Shaping a nanobody against a bacterial EnvC family protein

The surface our nanobody covers is part of a bacterial murein hydrolase activator of the EnvC family. It consists of strands bearing aliphatic and aromatic side chains, bordered by charged residues and polar loops.

The target sequence: GIDLTAFAGMTVHAAAPGRVLFAGTEPGRFGQLIVIDHGGGWATAYAYLGKVSVREGQQVARGADIARIGSSGEATRPTLHFELRKDNVP

The starting nanobody: QVQLVESGGGSVQPGESLRLSCQASGRSFSRFAFAWYRQAPGKQRELVARIGPFDDTSYGDSAWGRFTISRDNTRNTVYLQMTSLNVEDTAVYYCNGEGLTLSGLSLGESYWGRGTQVTVSS

Structure prediction before any mutation:
């Protein structure tokens, strides 16, 4: 995964079309978290978020507004943690 | 946290059918993608079939048109229906699960069963 420094409140966009597999709080490291399933074994994850604007099961288009930048989880400043995943590969 | 147990393997003749089952225990079955892999002696493990958390499916070349993967979230079970079996299908078949557990230090976790033997011989 990668961490991108940003400003609080900036909009986070879906990297590809898909369906929201998880949207909510991961109580350990990731804080406010969205995971989007894109089919074919691909998924994206967006962590350390502020306000989450989507819910589990929701269909999203590429570029859809899904959340705002925040500093939840282990982040100590406004940060987006992003992962592109295939099977066991982060 | 998640345990996978395969069953349904055995010895059959060419042209016959078998149905493999994979029983999952633990949390978050509906957030997992599941797959069947197989490994024949002297060969690398290969993907047979995959089913995503929203029921999208895909198949390896060796399985295309003959095998069907399905899942039952109420029974926490994944199935592989195999038809028109031939000797090249002889292998150990493994159930694999990957998904969010919400209790780990990473987002994704992968689990493997111990495998079930399928033998096709005349």
């Amino acid at each position: 995964g990668i961490d991108l420094t940003a400003f609080a409140g900036m909009t986070v966009h879906a990297a590809a079309p898909g369906r929201v597999l998880f949207a909510g709080t991961e109580p350990g490291r990731f804080g406010q978290l969205i995971v989007i399933d894109h089919g074919g074994g691909w998924a994206t994850a967006y962590a350390y978020l502020g306000k989450v604007s989507v819910r589990e099961g929701q269909q999203v288009a590429r570029g859809a507004d899904i959340a705002r930048i925040g500093s939840s989880g282990e982040a100590t400043r406004p940060t987006l943690h992003f992962e592109l995943r295939k099977d066991n590969v982060p | 946290q998640v345990q996978l147990v395969e069953s349904g393997g055995g010895s059959v003749q060419p042209g016959e059918s078998l149905r493999l089952s994979c029983q999952a225990s633990g949390r978050s079955f509906s957030r997992f993608a599941f797959a069947w892999y197989r490994q024949a002696p002297g060969k690398q493990r290969e993907l047979v079939a995959r089913i995503g958390p929203f029921d999208d499916t895909s198949y390896g070349d060796s399985a295309w048109g003959r095998f069907t993967i399905s899942r039952d979230n109420t029974r926490n079970t994944v199935y592989l229906q195999m038809t028109s079996l031939n000797v090249e299908d002889t292998a150990v078949y493994y159930c694999n699960g990957e998904g969010l557990t919400l209790s780990g230090l990473s987002l994704g976790e992968s689990y493997w069963g111990r495998g079930t033997q399928v033998t096709v011989s005349s």

Residues are numbered sequentially along each chain, not by an antibody scheme. Every structure and every effect on binding here comes from computation, not experiment.

The binder's CDR1 and CDR2 lie around target Leu21 and Asp37, while CDR3 stretches from target Phe22 and Phe30 to Asp87 and Asn88. Each variant is made from, and compared with, the template: the best design so far.

We begin with E98K and L107F in CDR3. Binder Glu98 sits near the like-charged target Asp87 and hydrogen-bonds to the Asn88 backbone; binder Leu107 packs on target Phe30, Leu33 and Glu83. Is predicted binding stronger or weaker?

Result: Weaker. Lys98 touches Asp87 and Asn88 without that hydrogen bond, and Phe107 lies against target Val35, Ala45 and Arg85 instead. Either loss could be responsible.

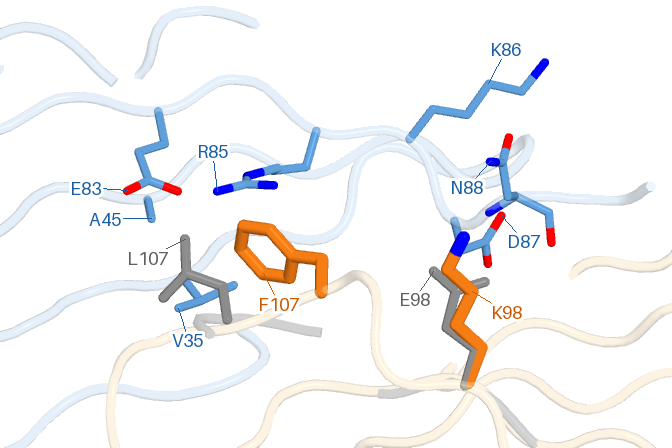
E98K and L107F near target Val35, Arg85 and Asp87, old binder overlaid on the new pose, with old side chains gray, new ones orange and target residues blue. Only one of the repeated predictions is pictured each time, with dashes for its possible hydrogen bonds; the description keeps to bonds found in a majority of the models.

Now pair P53N with L107I. Binder Pro53, in CDR2, rests on target Leu21 and Asp37, and Leu107 on Phe30, Leu33 and Glu83. Does the model favour or disfavour complex formation?

Result: Strongly disfavoured, with no reliable placement of the binder. Losing proline's rigidity or moving leucine's branch point might each spoil the fit.

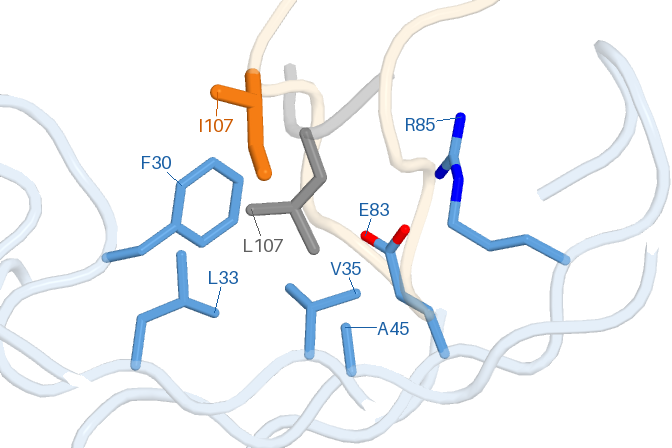
L107I on the template's pose, near target Phe30, Leu33 and Glu83.

S110T adds a methyl group to a CDR3 serine that only grazes target Asn88. How does this alter the predicted interaction?

Result: It is greatly diminished, and no dependable complex emerges. So faint a contact does not explain the loss.

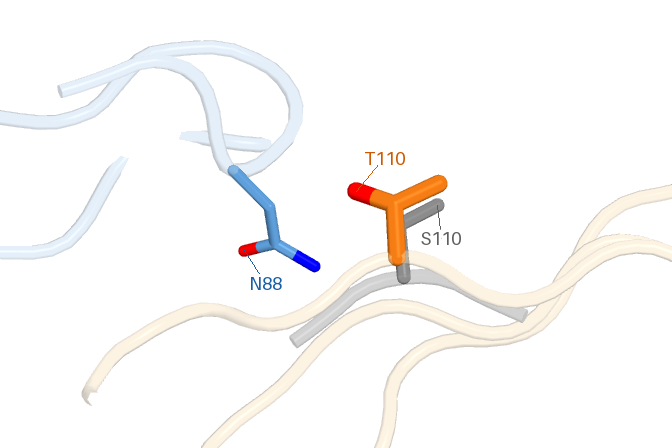
S110T beside target Asn88.

Take L107F with S110D, replacing the binder's leucine on target Phe30 and its serine near Asn88. Should we expect tighter or looser binding?

Result: Much looser in the prediction, which settles on no pose. Extra bulk at 107 or another negative charge near target Asp87 could be the cause.

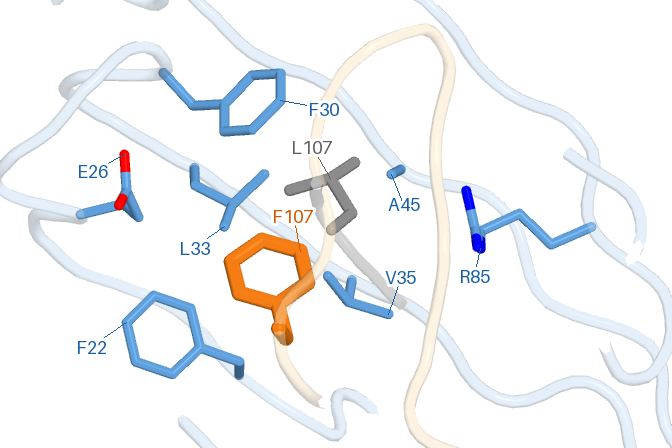
L107F on the template's pose, near target Phe30, Leu33 and Arg85.

Consider D56G. Binder Asp56, in CDR2, lies close to the like-charged target Asp37 and hydrogen-bonds to the Gly40 backbone. Is the modelled complex favoured or disfavoured?

Result: Heavily disfavoured; the binder's position becomes uncertain. The hydrogen bond, or the loop shape aspartate supports, probably outweighs the repulsion.

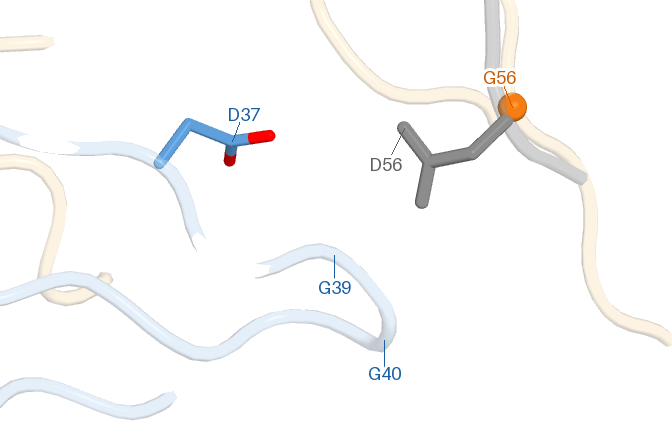
D56G on the template's pose, near target Asp37, Gly39 and Gly40.

F54G and D56N change both that aspartate and the binder's ring lying across target Arg19, Val20, Leu21 and Asp37. What happens to the computed interaction?

Result: It falls sharply, leaving no credible pose. Glycine cannot replace the ring's broad surface, a likely cost, although Asn56 may contribute.

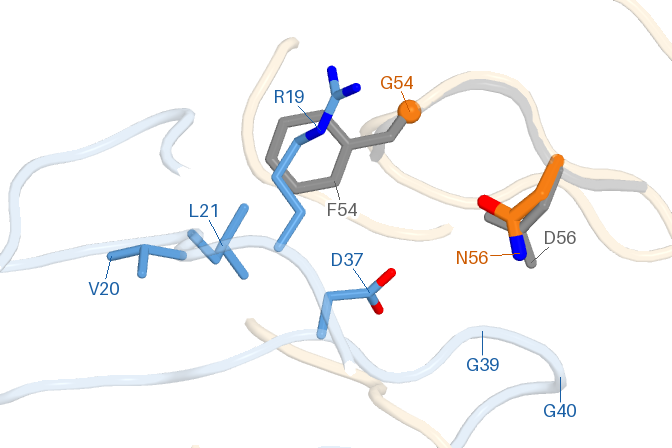
F54G and D56N on the template's pose, near target Arg19, Leu21 and Asp37.

Next come R50K and G104M. Binder Arg50, in CDR2, forms a salt bridge with target Asp87, while Gly104, in CDR3, brushes target Glu26. Stronger or weaker predicted binding?

Result: Far weaker, without a trustworthy complex. Lysine keeps the charge but lacks arginine's flat, hydrogen-bonding tip, and methionine restricts a flexible backbone; either could matter.

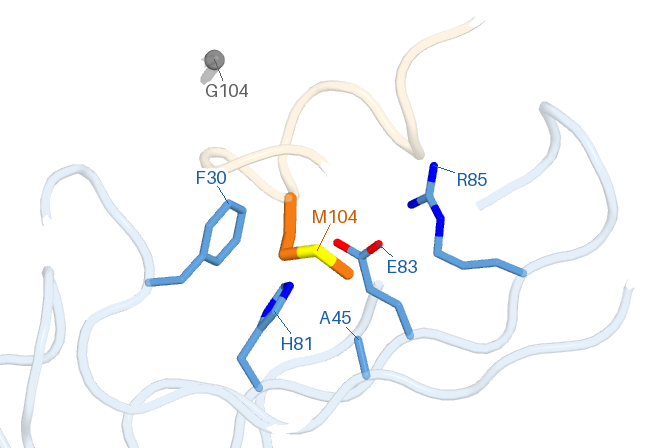
G104M on the template's pose, near target Phe30, His81 and Glu83.

R50H and P53Q replace the binder's partner for target Asp87 and its proline on Leu21 and Asp37. Does the prediction favour the complex more or less?

Result: Much less, and docking is unresolved. Histidine is shorter than arginine and mostly neutral, while glutamine frees the backbone, so both are plausible causes.

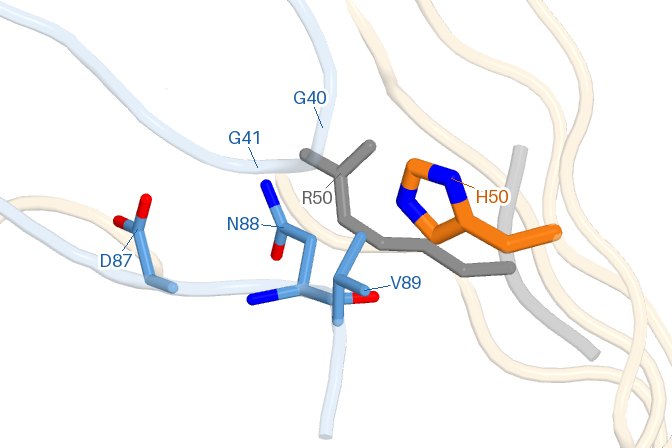
R50H near target Gly40, Asp87 and Asn88.

Try R50K with F54L, at the salt bridge to target Asp87 and the ring over target Arg19 through Leu21. How does the modelled interaction respond?

Result: It is greatly reduced, with no convincing pose. Preserving charge and hydrophobicity is apparently not enough, though we cannot tell which shape matters more.

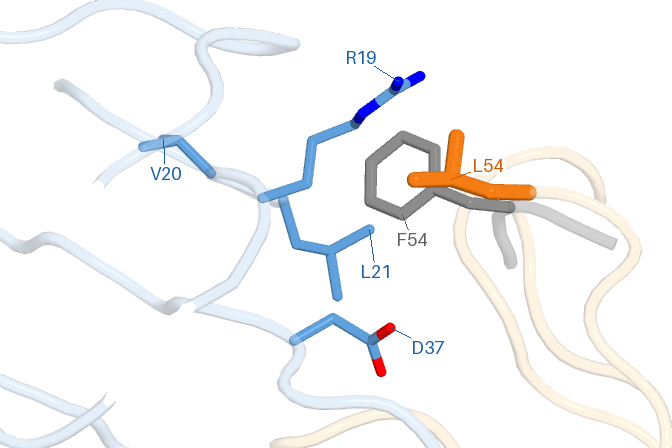
F54L on the template's pose, near target Arg19, Val20 and Leu21.

S106F puts an aromatic ring where a CDR3 serine lightly meets target Phe30. Will predicted binding strengthen or weaken?

Result: It weakens greatly, and the model cannot place the binder securely. Aromatic neighbours need suitable geometry to stack, and this ring may disturb the loop instead.

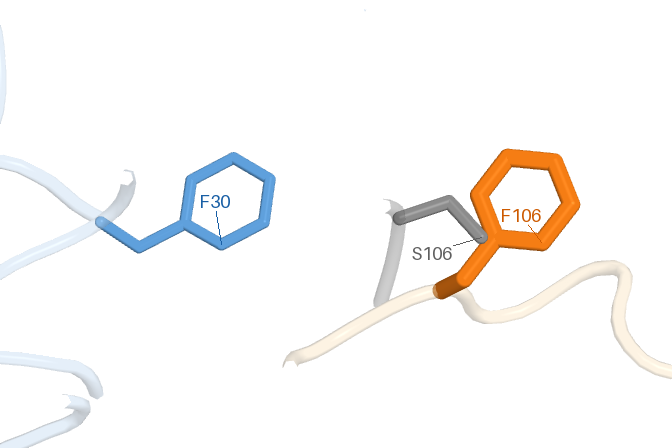
S106F beside target Phe30.

Now combine E98K and G108S. Binder Glu98 faces target Asp87 and bonds to the Asn88 backbone; Gly108 scarcely reaches target Arg85. Is complex formation predicted to be favoured or disfavoured?

Result: Favoured. Lys98 forms a salt bridge with Asp87, and Ser108 packs on Arg85. Elsewhere, binder Tyr37 gains a hydrogen bond to target Asn88, Asp56 meets target Gly39, and Leu102 meets target Glu26. Turning repulsion into attraction plausibly helps, but neither change is isolated. Both enter the template.

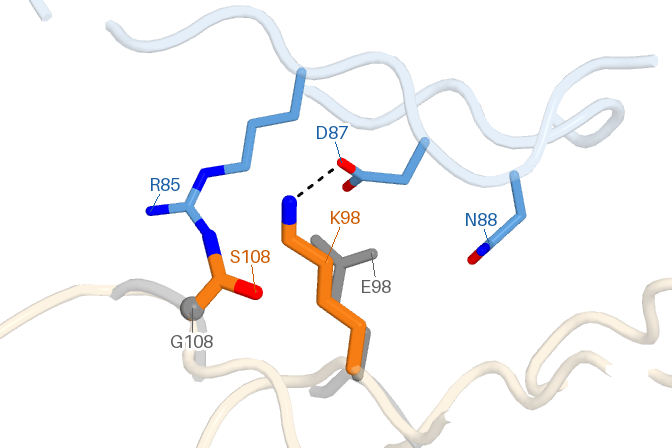
E98K and G108S near target Arg85, Asp87 and Asn88.

On this template, take A33V with L107F. Binder Ala33, in CDR1, has no consistent target contact; Leu107 keeps its packing and also bonds through its backbone to target Arg85. What becomes of the predicted interaction?

Result: It is severely diminished, with no well-defined pose. Both changes add bulk, perhaps more than this arrangement can hold.

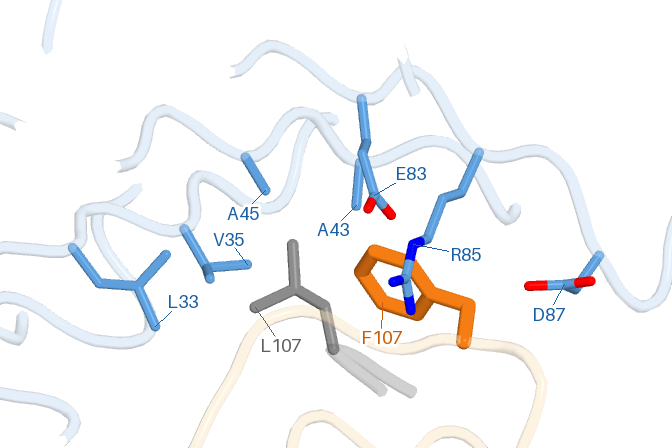
L107F on the template's pose, near target Leu33, Val35 and Arg85.

L100F changes the CDR3 leucine resting on target Phe22 and Val35. Is computed binding stronger or weaker?

Result: Stronger. Phe100 keeps the same partners, although binder Asp56 loses touch with target Gly39. The broader ring probably covers this hydrophobic patch more fully. Phe100 joins Lys98 and Ser108 in the template.

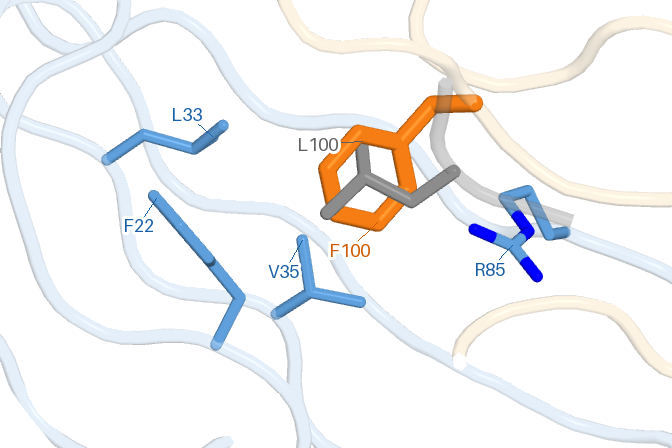
L100F near target Phe22, Leu33 and Val35.

What about A33V alone? Binder Ala33 now just skims target Asp87 and Asn88. Does the model favour or disfavour the complex?

Result: Strongly disfavoured, and the pose is no longer reliable. A branched side chain may crowd this polar loop or the binder's own neighbouring residues.

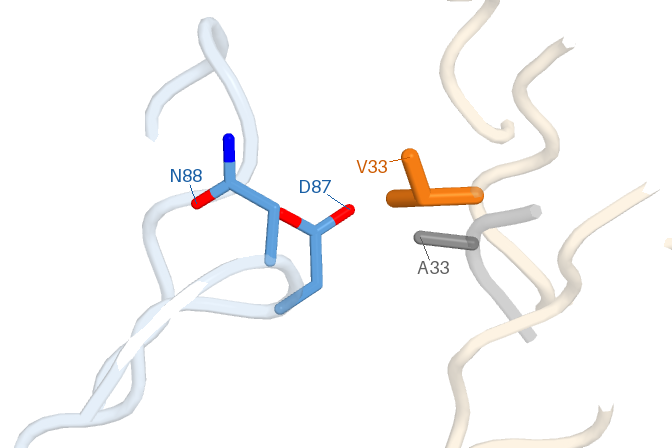
A33V beside target Asp87 and Asn88.

Return to A33V with L107F, now alongside Phe100. The binder's alanine borders target Asn88, and its leucine sits on Phe30, Leu33 and Glu83. How is the modelled interaction altered?

Result: It is greatly diminished, and the binder shifts. Val33 finds no lasting partner, while Phe107 moves to target Leu21 and Asp87. Some contacts appear, including Phe100 on Leu21, but binder Arg31 leaves target Phe22, and binder Ala35 and Tyr37 leave Asn88. The new packing seems a poor exchange.

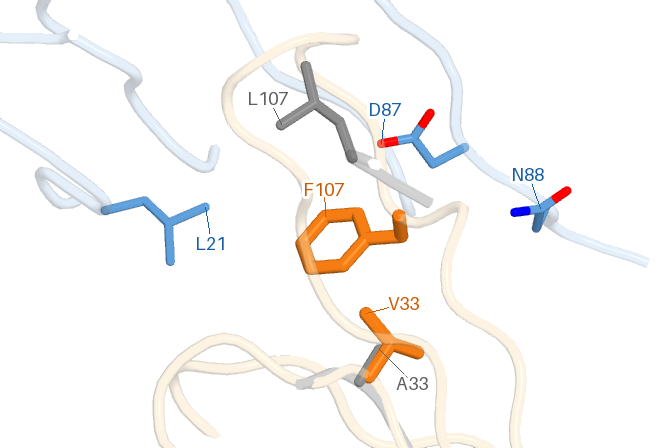
A33V and L107F near target Leu21, Asp87 and Asn88, old binder overlaid on the new pose.

P53F and L107F put rings in place of the binder's proline on target Leu21 and Asp37 and its leucine on Phe30. Tighter or looser predicted binding?

Result: Far looser, with no assured placement. Both sites are already packed, so added hydrophobic bulk may simply obstruct.

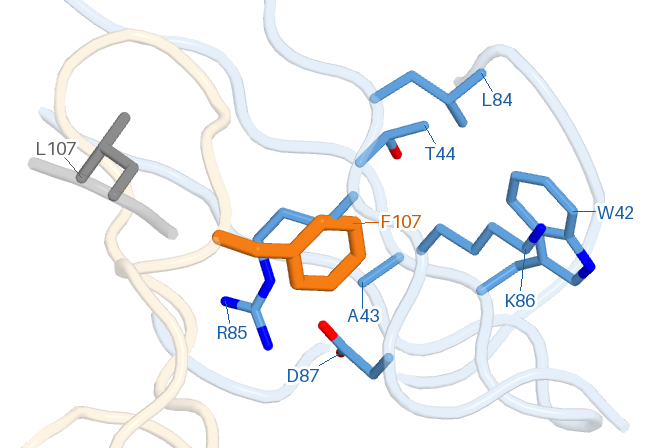
L107F on the template's pose, near target Ala43, Arg85 and Asp87.

Consider G104F with L107F. Binder Gly104 hardly touches target Glu26, and Leu107 holds its usual place. Is computed complex formation helped or hindered?

Result: Greatly hindered. Phe104 only brushes target Phe30, and Phe107 lies on Val35 and Arg85. Phe100 gains target Leu21, but binder Ala35, Tyr37 and Arg50 all lose Asn88, suggesting that the bulkier loop unseats that edge.

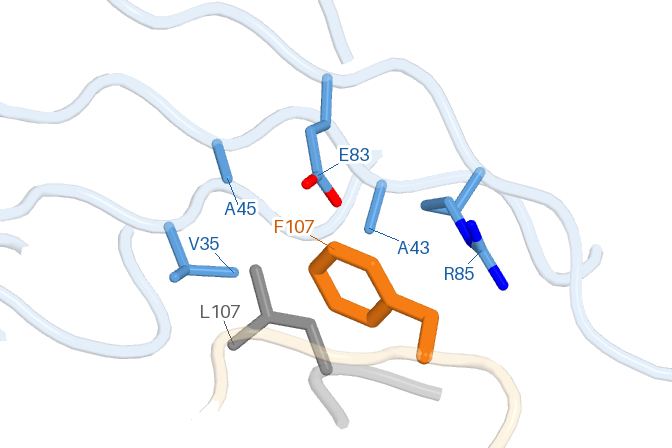
L107F near target Val35, Glu83 and Arg85, old binder overlaid on the new pose.

Now take L107F by itself, replacing the leucine on target Phe30, Leu33 and Glu83. What does the model predict for the interaction?

Result: It is diminished. Phe107 keeps Phe30, Glu83 and the backbone bond to Arg85, and adds packing on Val35, Ala45 and Arg85, but loses Leu33. Touching more residues is no guarantee; leucine's shape probably suits this site better.

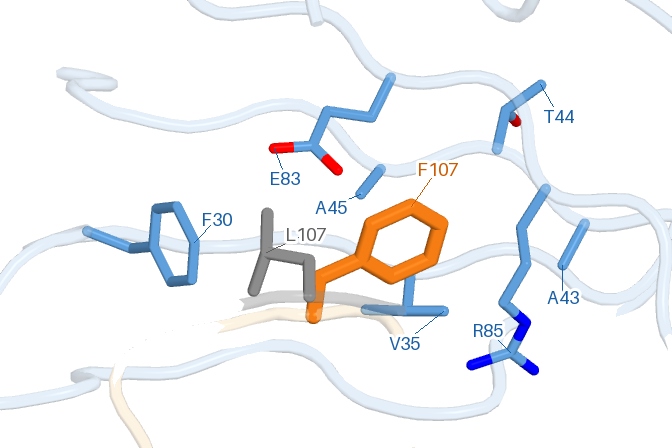
L107F near target Phe30, Val35, Glu83 and Arg85.

Take N96R with S108Y. Binder Asn96, at the base of CDR3, hydrogen-bonds to target Asn88, and Ser108 packs on Arg85. Is predicted binding stronger or weaker?

Result: Weaker. Tyr108 stays on Arg85, but Arg96 has no steady partner. Binder Arg50 gains a salt bridge to Asp87, and Phe100 reaches target Ala45 and Arg85. However, binder Ala35 and Tyr37 lose Asn88, and Leu47 loses target Pro90. Loosening that edge probably outweighs the gains, whichever change causes it.

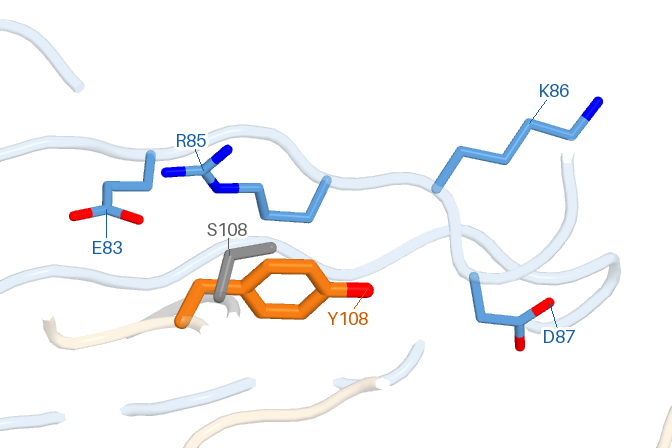
S108Y near target Glu83, Arg85 and Asp87.

The best design overall carries E98K, L100F and G108S. It is predicted to bind far better than the starting nanobody, with moderate confidence in the modelled interface.

Its sequence: QVQLVESGGGSVQPGESLRLSCQASGRSFSRFAFAWYRQAPGKQRELVARIGPFDDTSYGDSAWGRFTISRDNTRNTVYLQMTSLNVEDTAVYYCNGKGFTLSGLSLSESYWGRGTQVTVSS

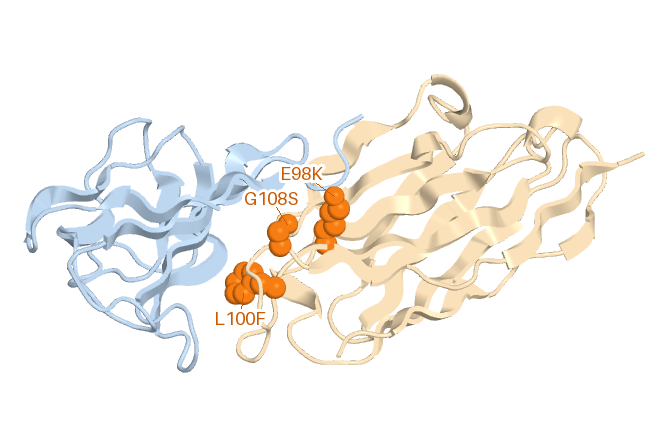
The final complex, target pale blue and binder pale orange, with side chains that differ from the start as orange spheres.

So what does this target want? On its hydrophobic surface, the predictions favour matched shapes: phenylalanine at binder position 100 over target Phe22 and Val35, and leucine at 107 against Phe30 and Leu33. Around target Leu21, they favour keeping binder Pro53 and Phe54, though these are only changed in pairs, with Asp56 bonded to the target's Gly40 backbone. Binder Arg31 and Leu105, both untested, add a salt bridge to target Glu56 and a backbone bond to target Arg29.

At the polar loop, the predictions favour Lys98 together with Ser108. In the final model, Lys98 packs on target Asp87 and hydrogen-bonds to the Lys86 backbone, while Ser108 rests on Arg85. Binder Tyr37 and Asn96 hydrogen-bond to target Asn88, and Arg50 packs on Gly40, Asn88 and Pro90.

The predictions argue against a ring at binder position 107, glycine at 56, and changes that pull the binder off Asn88. They also discourage enlarging Ala33, Ser106 or Ser110, and possibly Gly104: a residue that makes little contact does not necessarily have room to grow.